Interviewer: The target is a putative addiction module antidote protein: MPIMTNPFDPADYLTDEESRAEYLRLSFESGDAAEIAEGLGTVARALGMSRIATDAHLSRPALYRALARDGNPSLDTILRVIKALDLQLTVRPAQRQSEPAS

The starting antibody Fv has its heavy chain (HC) and light chain (LC) each numbered sequentially: VH: QVQLVQSGAEVKKPGASVKVSCKASGYSLTDVFFNWMRQAPGQGLEWMGWIHLSDGKTKYADKFQGRVTFTLDTSISTAYMELSRLRSDDTAVYYCARFDLHYETLVYWGQGTLVTVSS VL: DVVMTQSPLSLPVTLGQPASISCRSSQSLVDSDGYTLLHWYLQKPGQSPQLLIYKASRRFSGVPDRFSGSGSGTDFTLKISRVEAEDVGVYYCMQTIGESLTFGQGTKLEIK

Backbone model:
């Protein structure tokens, strides 16, 4: 009988600032609000939810709810969390995916 | 972007060993495992195991336990898969691929290495 | 190990028509955080597999929007709304919920 597998948790592997930033970059590149909230939540867990909540001026329960899969955080909440993570949000023109390589 | 380049095709006799290399260029900061798969001619993909990039821990599929060894040479960004006591049914294309934390799956794949085992 | 079962194994399709591929897992692929760890790959003739869909329904970068994934728990579907010649190849579902990864048998899509 196979041993029940435990879910892999990316937060356990986000051990340095550069990997955390890249994780979030990929989350934002998805263009999906749920994936962005999940990404912020994963990085916040890696750093400590209590610390990030304090720095974002949110209660810990509010931060958990906002960054859950279905939390749908406000833009204000997202920006507070990004600032608490010591990150800066910027934009650049989109690049169209090229035709199949040749 | 990450590109994985594998060593060239090999022809081996039964009972021998083969060592396939997989060299990464442009590492992703969210990649955590090299994975190895194989595909026998006309067959589907079969997972062989993984090696963790930072600590070298391995997991081997039960079928290959005892015959396969994964290693890393981090100085040249290269992973190796060695399969011993080769049999004719080990003839396959062998692939490396990188497991990415964000996607939680295999994202970048090597081009494959054909290993032919025949007398 | 988690067993992944695809159907059909062979899928001839007329250009411009829709295609649908099913994948079933022997156990739930939903992790403790609510992620569904089912992924779809395309292996074009003579090429390595390439990621199409991750986490059941999320298109990988550069994948055309005619590809979509759906499903939950143990039953999953990949759909192509209008098949193009470049879509020919073998499609695999694959799970990453466990430490061991497993693929479905593959579905060969051909233009008839």
């Amino acid at each position: 009988m196979p041993i029940m597998t435990n879910p892999f948790d990316p937060a356990d592997y986000l051990t340095d600032e550069e990997s955390r930033a890249e994780y979030l970059r990929l989350s934002f590149e998805s263009g999906d609000a749920a994936e962005i909230a999940e990404g912020l939540g994963t990085v916040a867990r890696a750093l400590g939810m209590s610390r990030i909540a304090t720095d974002a001026h949110l209660s810990r329960p509010a931060l958990y709810r906002a960054l859950a899969r279905d939390g749908n955080p406000s833009l204000d909440t997202i920006l507070r969390v990004i600032k608490a993570l010591d990150l800066q949000l910027t934009v650049r023109p989109a690049q169209r995916q090229s035709e199949p390589a040749s | 972007q990450v590109q994985l380049v594998q060593s060239g095709a090999e022809v081996k006799k039964p009972g021998a060993s083969v060592k396939v290399s997989c060299k990464a260029s442009g590492y992703s900061l969210t990649d955590v495992f090299f994975n190895w798969m194989r595909q026998a001619p006309g067959q589907g993909l079969e997972w062989m195991g993984w090696i963790h990039l930072s600590d070298g821990k391995t997991k081997y599929a039960d079928k290959f336990q005892g015959r396969v060894t994964f290693t890393l040479d981090t100085s040249i960004s290269t992973a190796y898969m060695e399969l011993s006591r080769l049999r004719s049914d080990d003839t396959a294309v062998y692939y490396c691929a990188r497991f990415d934390l964000h996607y939680e799956t295999l994202v970048y794949w090597g081009q494959g290495t054909l290993v032919t085992v025949s007398s | 190990d988690v067993v992944m079962t695809q159907s059909p194994l062979s899928l001839p399709v007329t250009l411009g028509q829709p295609a649908s591929i099913s994948c079933r897992s022997s156990q739930s692929l939903v992790d403790s955080d609510g992620y569904t760890l089912l992924h779809w790959y395309l292996q074009k003739p003579g090429q390595s597999p390439q990621l199409l869909i991750y986490k059941a329904s999320r298109r990988f970068s550069g994948v055309p929007d005619r590809f979509s994934g759906s499903g939950s728990g143990t039953d999953f579907t990949l759909k192509i709304s209008r098949v193009e010649a470049e879509d020919v190849g073998v499609y695999y579902c694959m799970q990453t919920i466990g430490e061991s990864l497993t693929f479905g048998q593959g579905t060969k899509l051909e233009i008839k």

Designer: Every structure here is predicted, and every binding outcome is computed from those structures rather than measured.

Interviewer: With HC E104→D/LC R58→N, is binding tightened or loosened?

Designer: Loosened, by the look of the prediction. In the starting design, HC E104 in CDR-H3 rests against target F8 and P10, while LC R58 in CDR-L2 forms salt bridges with target E35 and E38. The variant has no reliable pose, so shorter reach and lost charge are only possible causes. The start remains our template, the best design so far.

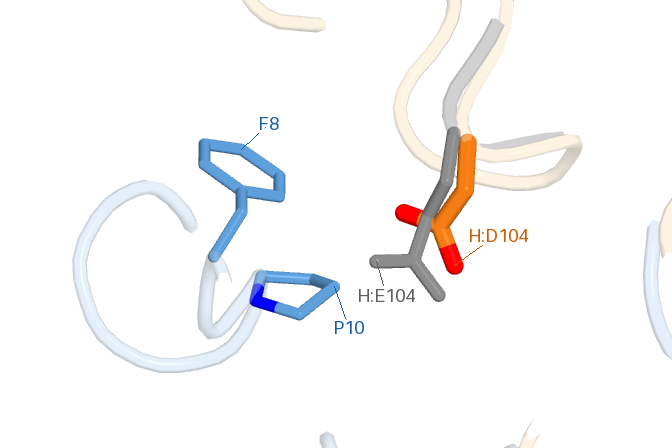
HC E104→D overlaid on the earlier pose near target F8 and P10, with the old side chain gray, the new one orange and target residues blue. Each close-up shows one of several predicted models, with close polar atoms joined by dashes; the text goes by what most predictions agree on, which may be fewer bonds.

Interviewer: Does LC R58→K/LC S61→N favour binding or disfavour it?

Designer: It is predicted to disfavour it. LC S61, also in CDR-L2, has no stable target contact, and the variant cannot be placed with confidence. Lysine keeps the charge but may bridge two glutamates less well than arginine's broad tip.

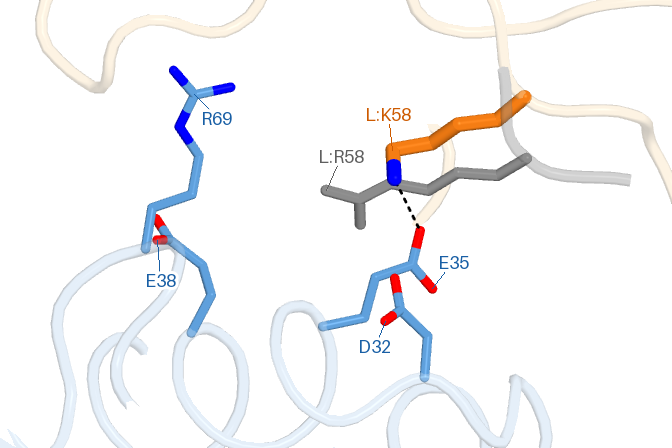
LC R58→K with target D32, E35, E38 and R69.

Interviewer: Does LC R58→H/LC G98→Q do anything to binding at all?

Designer: Yes, it weakens predicted binding. LC G98 in CDR-L3 only grazes target T5, and the new pose is uncertain. Short, mostly uncharged histidine probably loses the salt bridges, though every replacement of LC R58 so far comes with a second mutation.

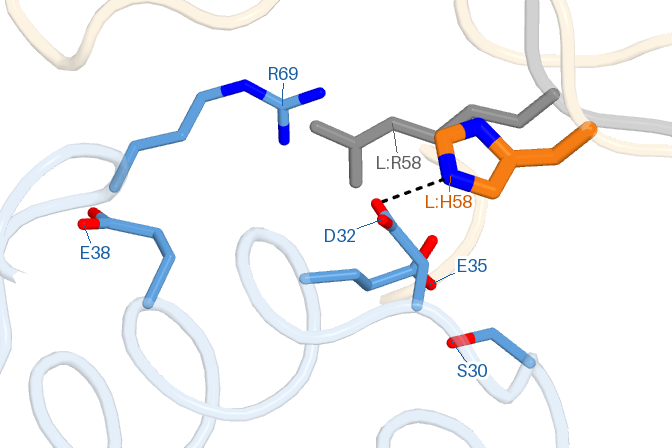
LC R58→H with target S30, D32, E35, E38 and R69.

Interviewer: Is HC L101→T affinity-enhancing, affinity-reducing or neutral?

Designer: Affinity-reducing, as modelled. This CDR-H3 leucine nestles among target F8, P10, Y13, L14 and Y23. Threonine yields no trustworthy pose and is presumably too small and polar for that hydrophobic patch.

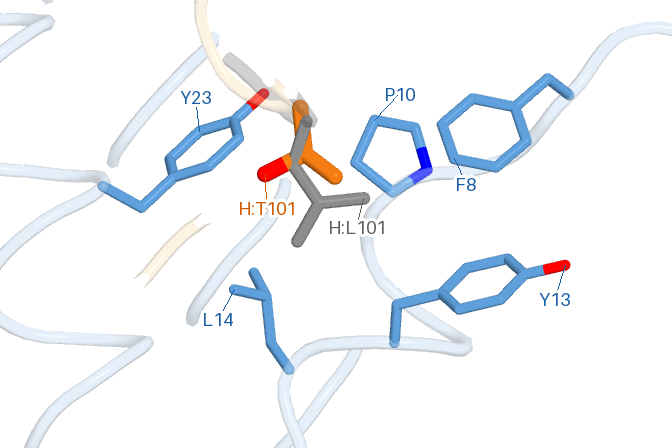
HC L101→T overlaid on the earlier pose among target F8, P10, Y13, L14 and Y23.

Interviewer: Is binding lower or higher after HC L101→I?

Designer: Higher, in the prediction, and this becomes the template. Isoleucine keeps target F8, P10, Y13 and Y23 but leaves L14. HC W50 picks up target F8 as HC E104 loses it, and HC L29 reaches target S19. Isoleucine branches like threonine, so its extra nonpolar bulk probably separates the two, while its shape may fit better than leucine's.

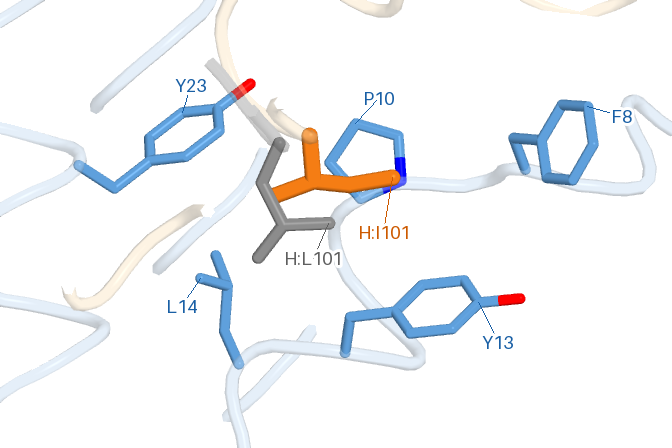
HC L101→I among target F8, P10, Y13, L14 and Y23.

Interviewer: Does HC I101→Y/HC H102→W tighten binding or loosen it?

Designer: It loosens computed binding greatly. In the template, HC I101 fills the hydrophobic patch and HC H102 lies against target Y23 and L26. Two larger neighbouring rings may overcrowd CDR-H3, but there is no dependable pose to confirm that.

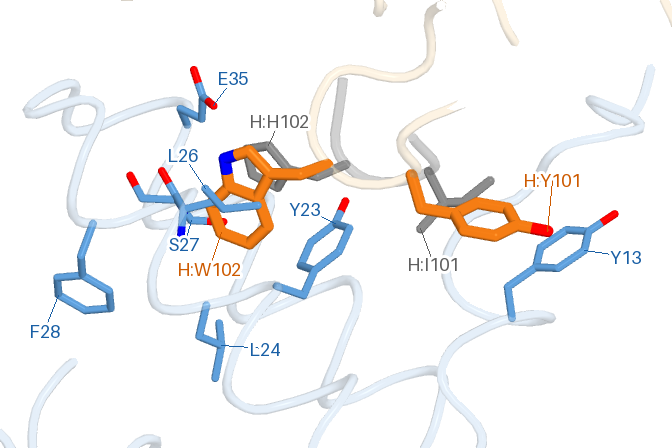
HC I101→Y/HC H102→W overlaid on the earlier pose near target Y13, Y23, L26 and S27.

Interviewer: Is binding favoured or disfavoured by HC T30→L/LC D33→Y?

Designer: Favoured, the prediction says, and both join the template. In CDR-H1, leucine adds target S19 to threonine's E22 and Y23. In CDR-L1, aspartate pairs with target R45 but sits near the like-charged D9; tyrosine lies against both and hydrogen-bonds to D9. Meanwhile HC I101 trades target Y23 for L14, and LC Y54 loses its hydrogen bond to target E35. Better packing, relieved repulsion or both could be responsible.

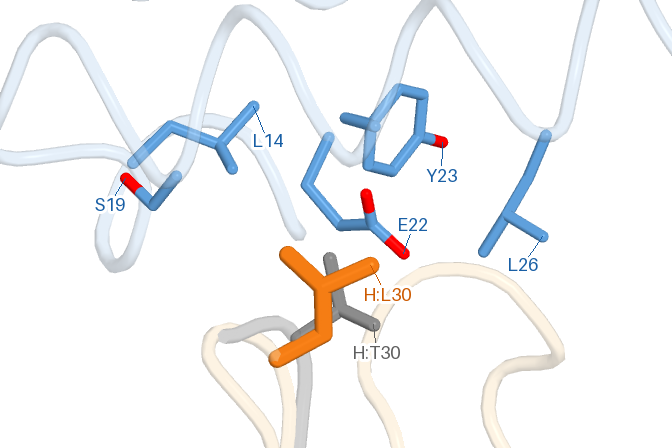
HC T30→L with target L14, S19, E22, Y23 and L26.

Interviewer: Does LC V30→G make any difference?

Designer: Not really, it is predicted to be neutral, so the template keeps valine. This CDR-L1 side chain only brushes target M4, and losing that touch seems to cost little.

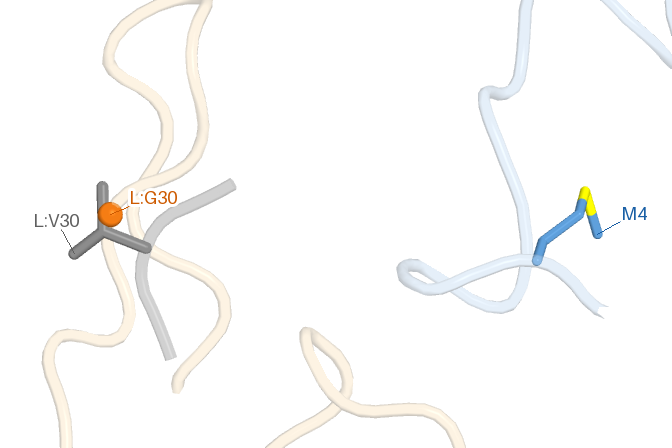
LC V30→G with target M4.

Interviewer: How would you classify HC L29→K/LC S32→W for affinity?

Designer: Neutral, as computed, so neither is kept. HC L29 in CDR-H1 lies along target E18, S19 and E22; lysine gives up E22 and forms a salt bridge with E18. LC S32 has no lasting contact, and tryptophan merely skims target M4 and N6. HC I101 regains target Y23 and LC Y54 its bond to target E35, without evident net benefit.

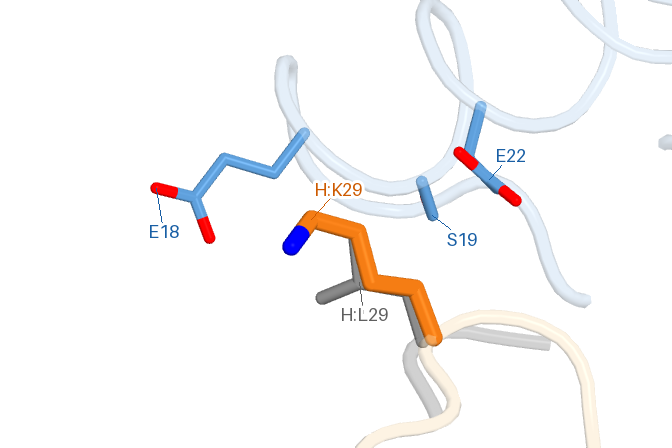
HC L29→K with target E18, S19 and E22.

Interviewer: After LC G98→T, is binding lower or higher?

Designer: Predicted binding is higher, and threonine enters the template. Both residues make only glancing contact with target P7, so the contacts don't explain it. Replacing a flexible glycine might steady CDR-L3.

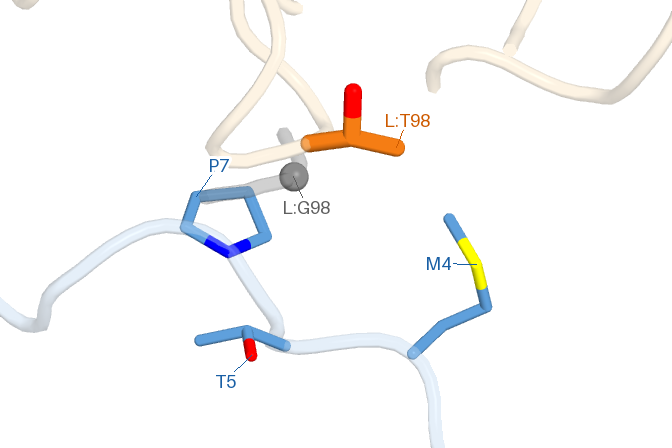
LC G98→T with target M4, T5 and P7.

Interviewer: With HC L29→N, is binding tighter or looser?

Designer: Seemingly neither, in the model, and leucine stays. Asparagine keeps target S19, loses E22 and hydrogen-bonds to the backbone of E18. The polar contact may roughly repay the lost packing.

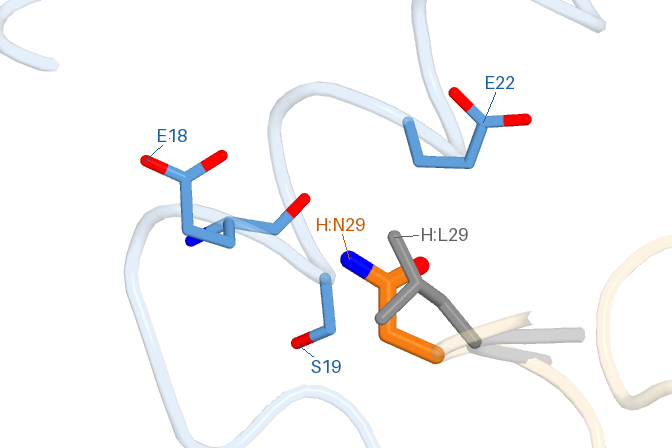
HC L29→N with target E18, S19 and E22.

Interviewer: Does HC H52→Y/LC I97→W work for binding or against it?

Designer: Against it, by prediction. In CDR-H2, tyrosine meets target Y13 just as histidine does. In CDR-L3, isoleucine grazes target N6 and P7, whereas tryptophan leans on M4 and T5. HC E104 regains target F8, but LC R58 comes near the like-charged target R69. The added bulk may shift the fit, though neither mutation can be singled out.

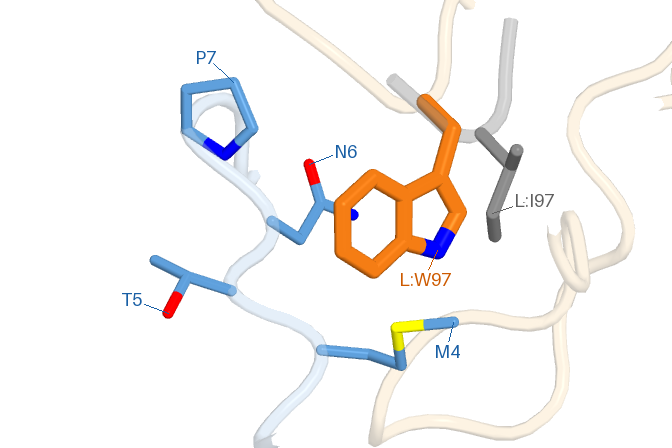
LC I97→W with target M4, T5, N6 and P7.

Interviewer: Does HC H52→R/LC Y35→I affect binding at all?

Designer: Yes, it strengthens modelled binding, and both go into the template. Arginine maintains the contact with target Y13. In CDR-L1, tyrosine touches target E38 and R69, isoleucine only E38. The LC G34 backbone loses a hydrogen bond to target R69, while LC R58 approaches that arginine and stops packing against target E35. These changes don't account for the gain, although arginine can stack well on an aromatic ring.

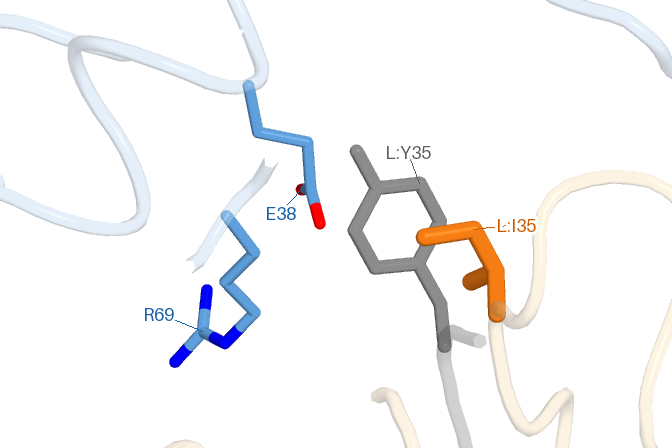
LC Y35→I with target E38 and R69.

Interviewer: Would you call HC F33→M/LC I35→V affinity-enhancing, affinity-reducing or neutral?

Designer: Neutral in the prediction, leaving the template unchanged. HC F33 in CDR-H1 contacts target F8 and Y13, and methionine holds only F8. Valine scarcely reaches target E38. Both remain hydrophobic, which may be why the thinner contact is tolerated.

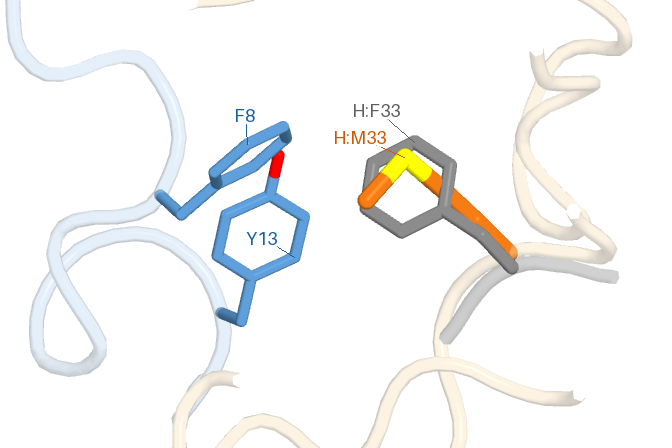
HC F33→M with target F8 and Y13.

Interviewer: Does binding end up lower or higher with HC L30→Y?

Designer: Far lower, as computed. Leucine rests on target S19, E22 and Y23. Tyrosine hydrogen-bonds to their backbone and presses on target E22, Y23 and L26, so the contacts alone don't explain the drop. Perhaps the long, rigid ring is hard to accommodate against this helix.

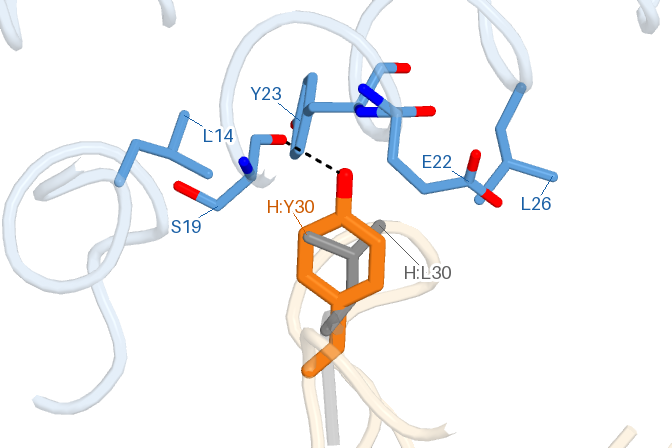
HC L30→Y with target L14, S19, E22, Y23 and L26.

Interviewer: Is binding tightened or loosened by HC L29→M?

Designer: Neither, going by the prediction, so the template stands. Methionine retains target E18 and S19 but not E22. Together with the lysine and asparagine rounds, this suggests a permissive position.

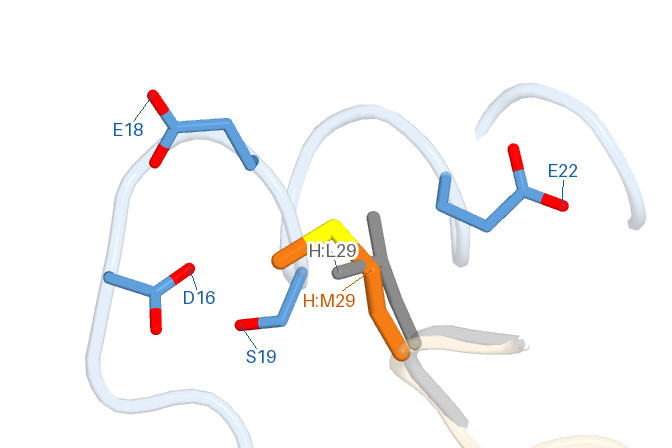
HC L29→M with target D16, E18, S19 and E22.

Interviewer: Does HC F33→Y favour binding or disfavour it?

Designer: Neither, it seems from the model, and phenylalanine stays. Tyrosine preserves the packing with target F8 and Y13 and adds a hydrogen bond to Y13. That bond may only offset the cost of taking the hydroxyl out of water.

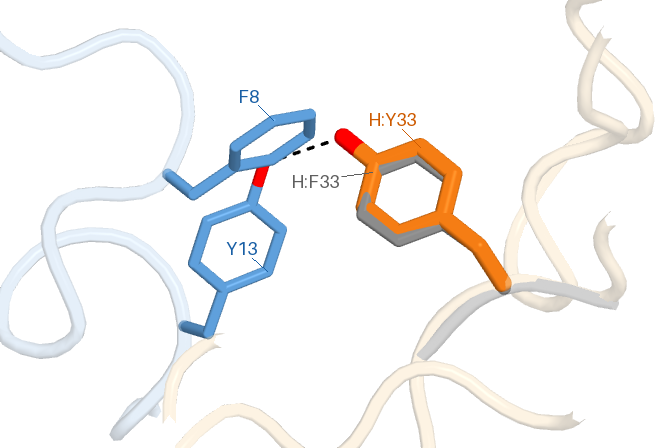
HC F33→Y with target F8 and Y13.

Interviewer: Does HC L30→K/LC E99→Y do anything to binding?

Designer: Yes, it is expected to weaken it. Lysine keeps target E22 and reaches L26 but abandons S19 and Y23, and HC L29 slips off target E22. In CDR-L3, glutamate and tyrosine both sit against target P7. Poorer packing along the helix is a plausible cause, but this round doesn't isolate it.

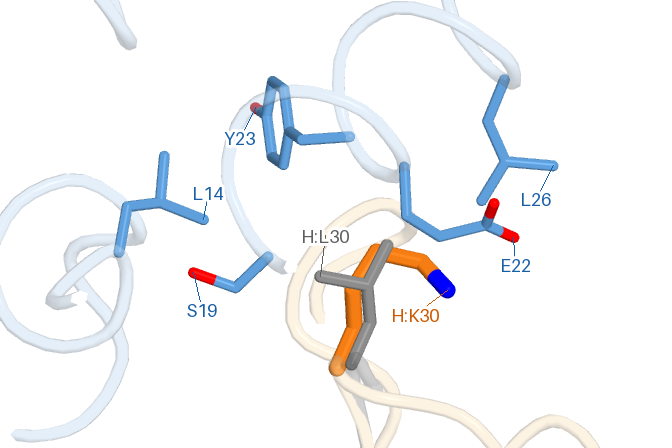
HC L30→K with target L14, S19, E22, Y23 and L26.

Interviewer: Which design ranks best overall?

Designer: The one carrying HC T30→L/H52→R/L101→I and LC D33→Y/Y35→I/G98→T. It has a confidently modelled interface and is predicted to bind far better than the start: VH: QVQLVQSGAEVKKPGASVKVSCKASGYSLLDVFFNWMRQAPGQGLEWMGWIRLSDGKTKYADKFQGRVTFTLDTSISTAYMELSRLRSDDTAVYYCARFDIHYETLVYWGQGTLVTVSS VL: DVVMTQSPLSLPVTLGQPASISCRSSQSLVDSYGITLLHWYLQKPGQSPQLLIYKASRRFSGVPDRFSGSGSGTDFTLKISRVEAEDVGVYYCMQTITESLTFGQGTKLEIK

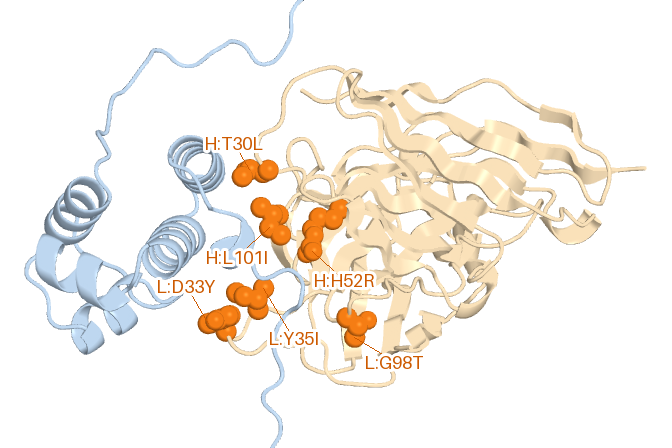
The whole final complex, with the target pale blue, the binder pale orange and side chains that differ from the start as orange spheres.

Interviewer: What does this target want from a binder?

Designer: The predictions favour a hydrophobic core over target F8, P10 and Y13. Isoleucine does best of the residues tried at HC 101, supported by HC V32, F33 and F99 and LC L101. Along the target helix from S19 to L26, they favour leucine at HC 30, with HC H102 nearby. HC R52 against target Y13 and LC I35 against target E38 are supported only as a pair, as are HC L30 and LC Y33.

On the polar side, the preferred design has uncharged LC Y33 hydrogen-bonding to target D9 and R45, LC R58 paired with target E38, and LC Y54 bonded to target E35. HC E104 and LC D31 both bond to target N6. Threonine is preferred to glycine at LC 98, while HC 29 and HC 33 allow some variety.

The predictions argue against threonine at HC 101, large rings at HC 101 and 102 together, and tyrosine at HC 30. Less certainly, since those mutations come in pairs, they discourage replacing LC R58, putting lysine at HC 30, or combining HC Y52 with LC W97. Extra hydrogen bonds alone are no sign of better predicted binding.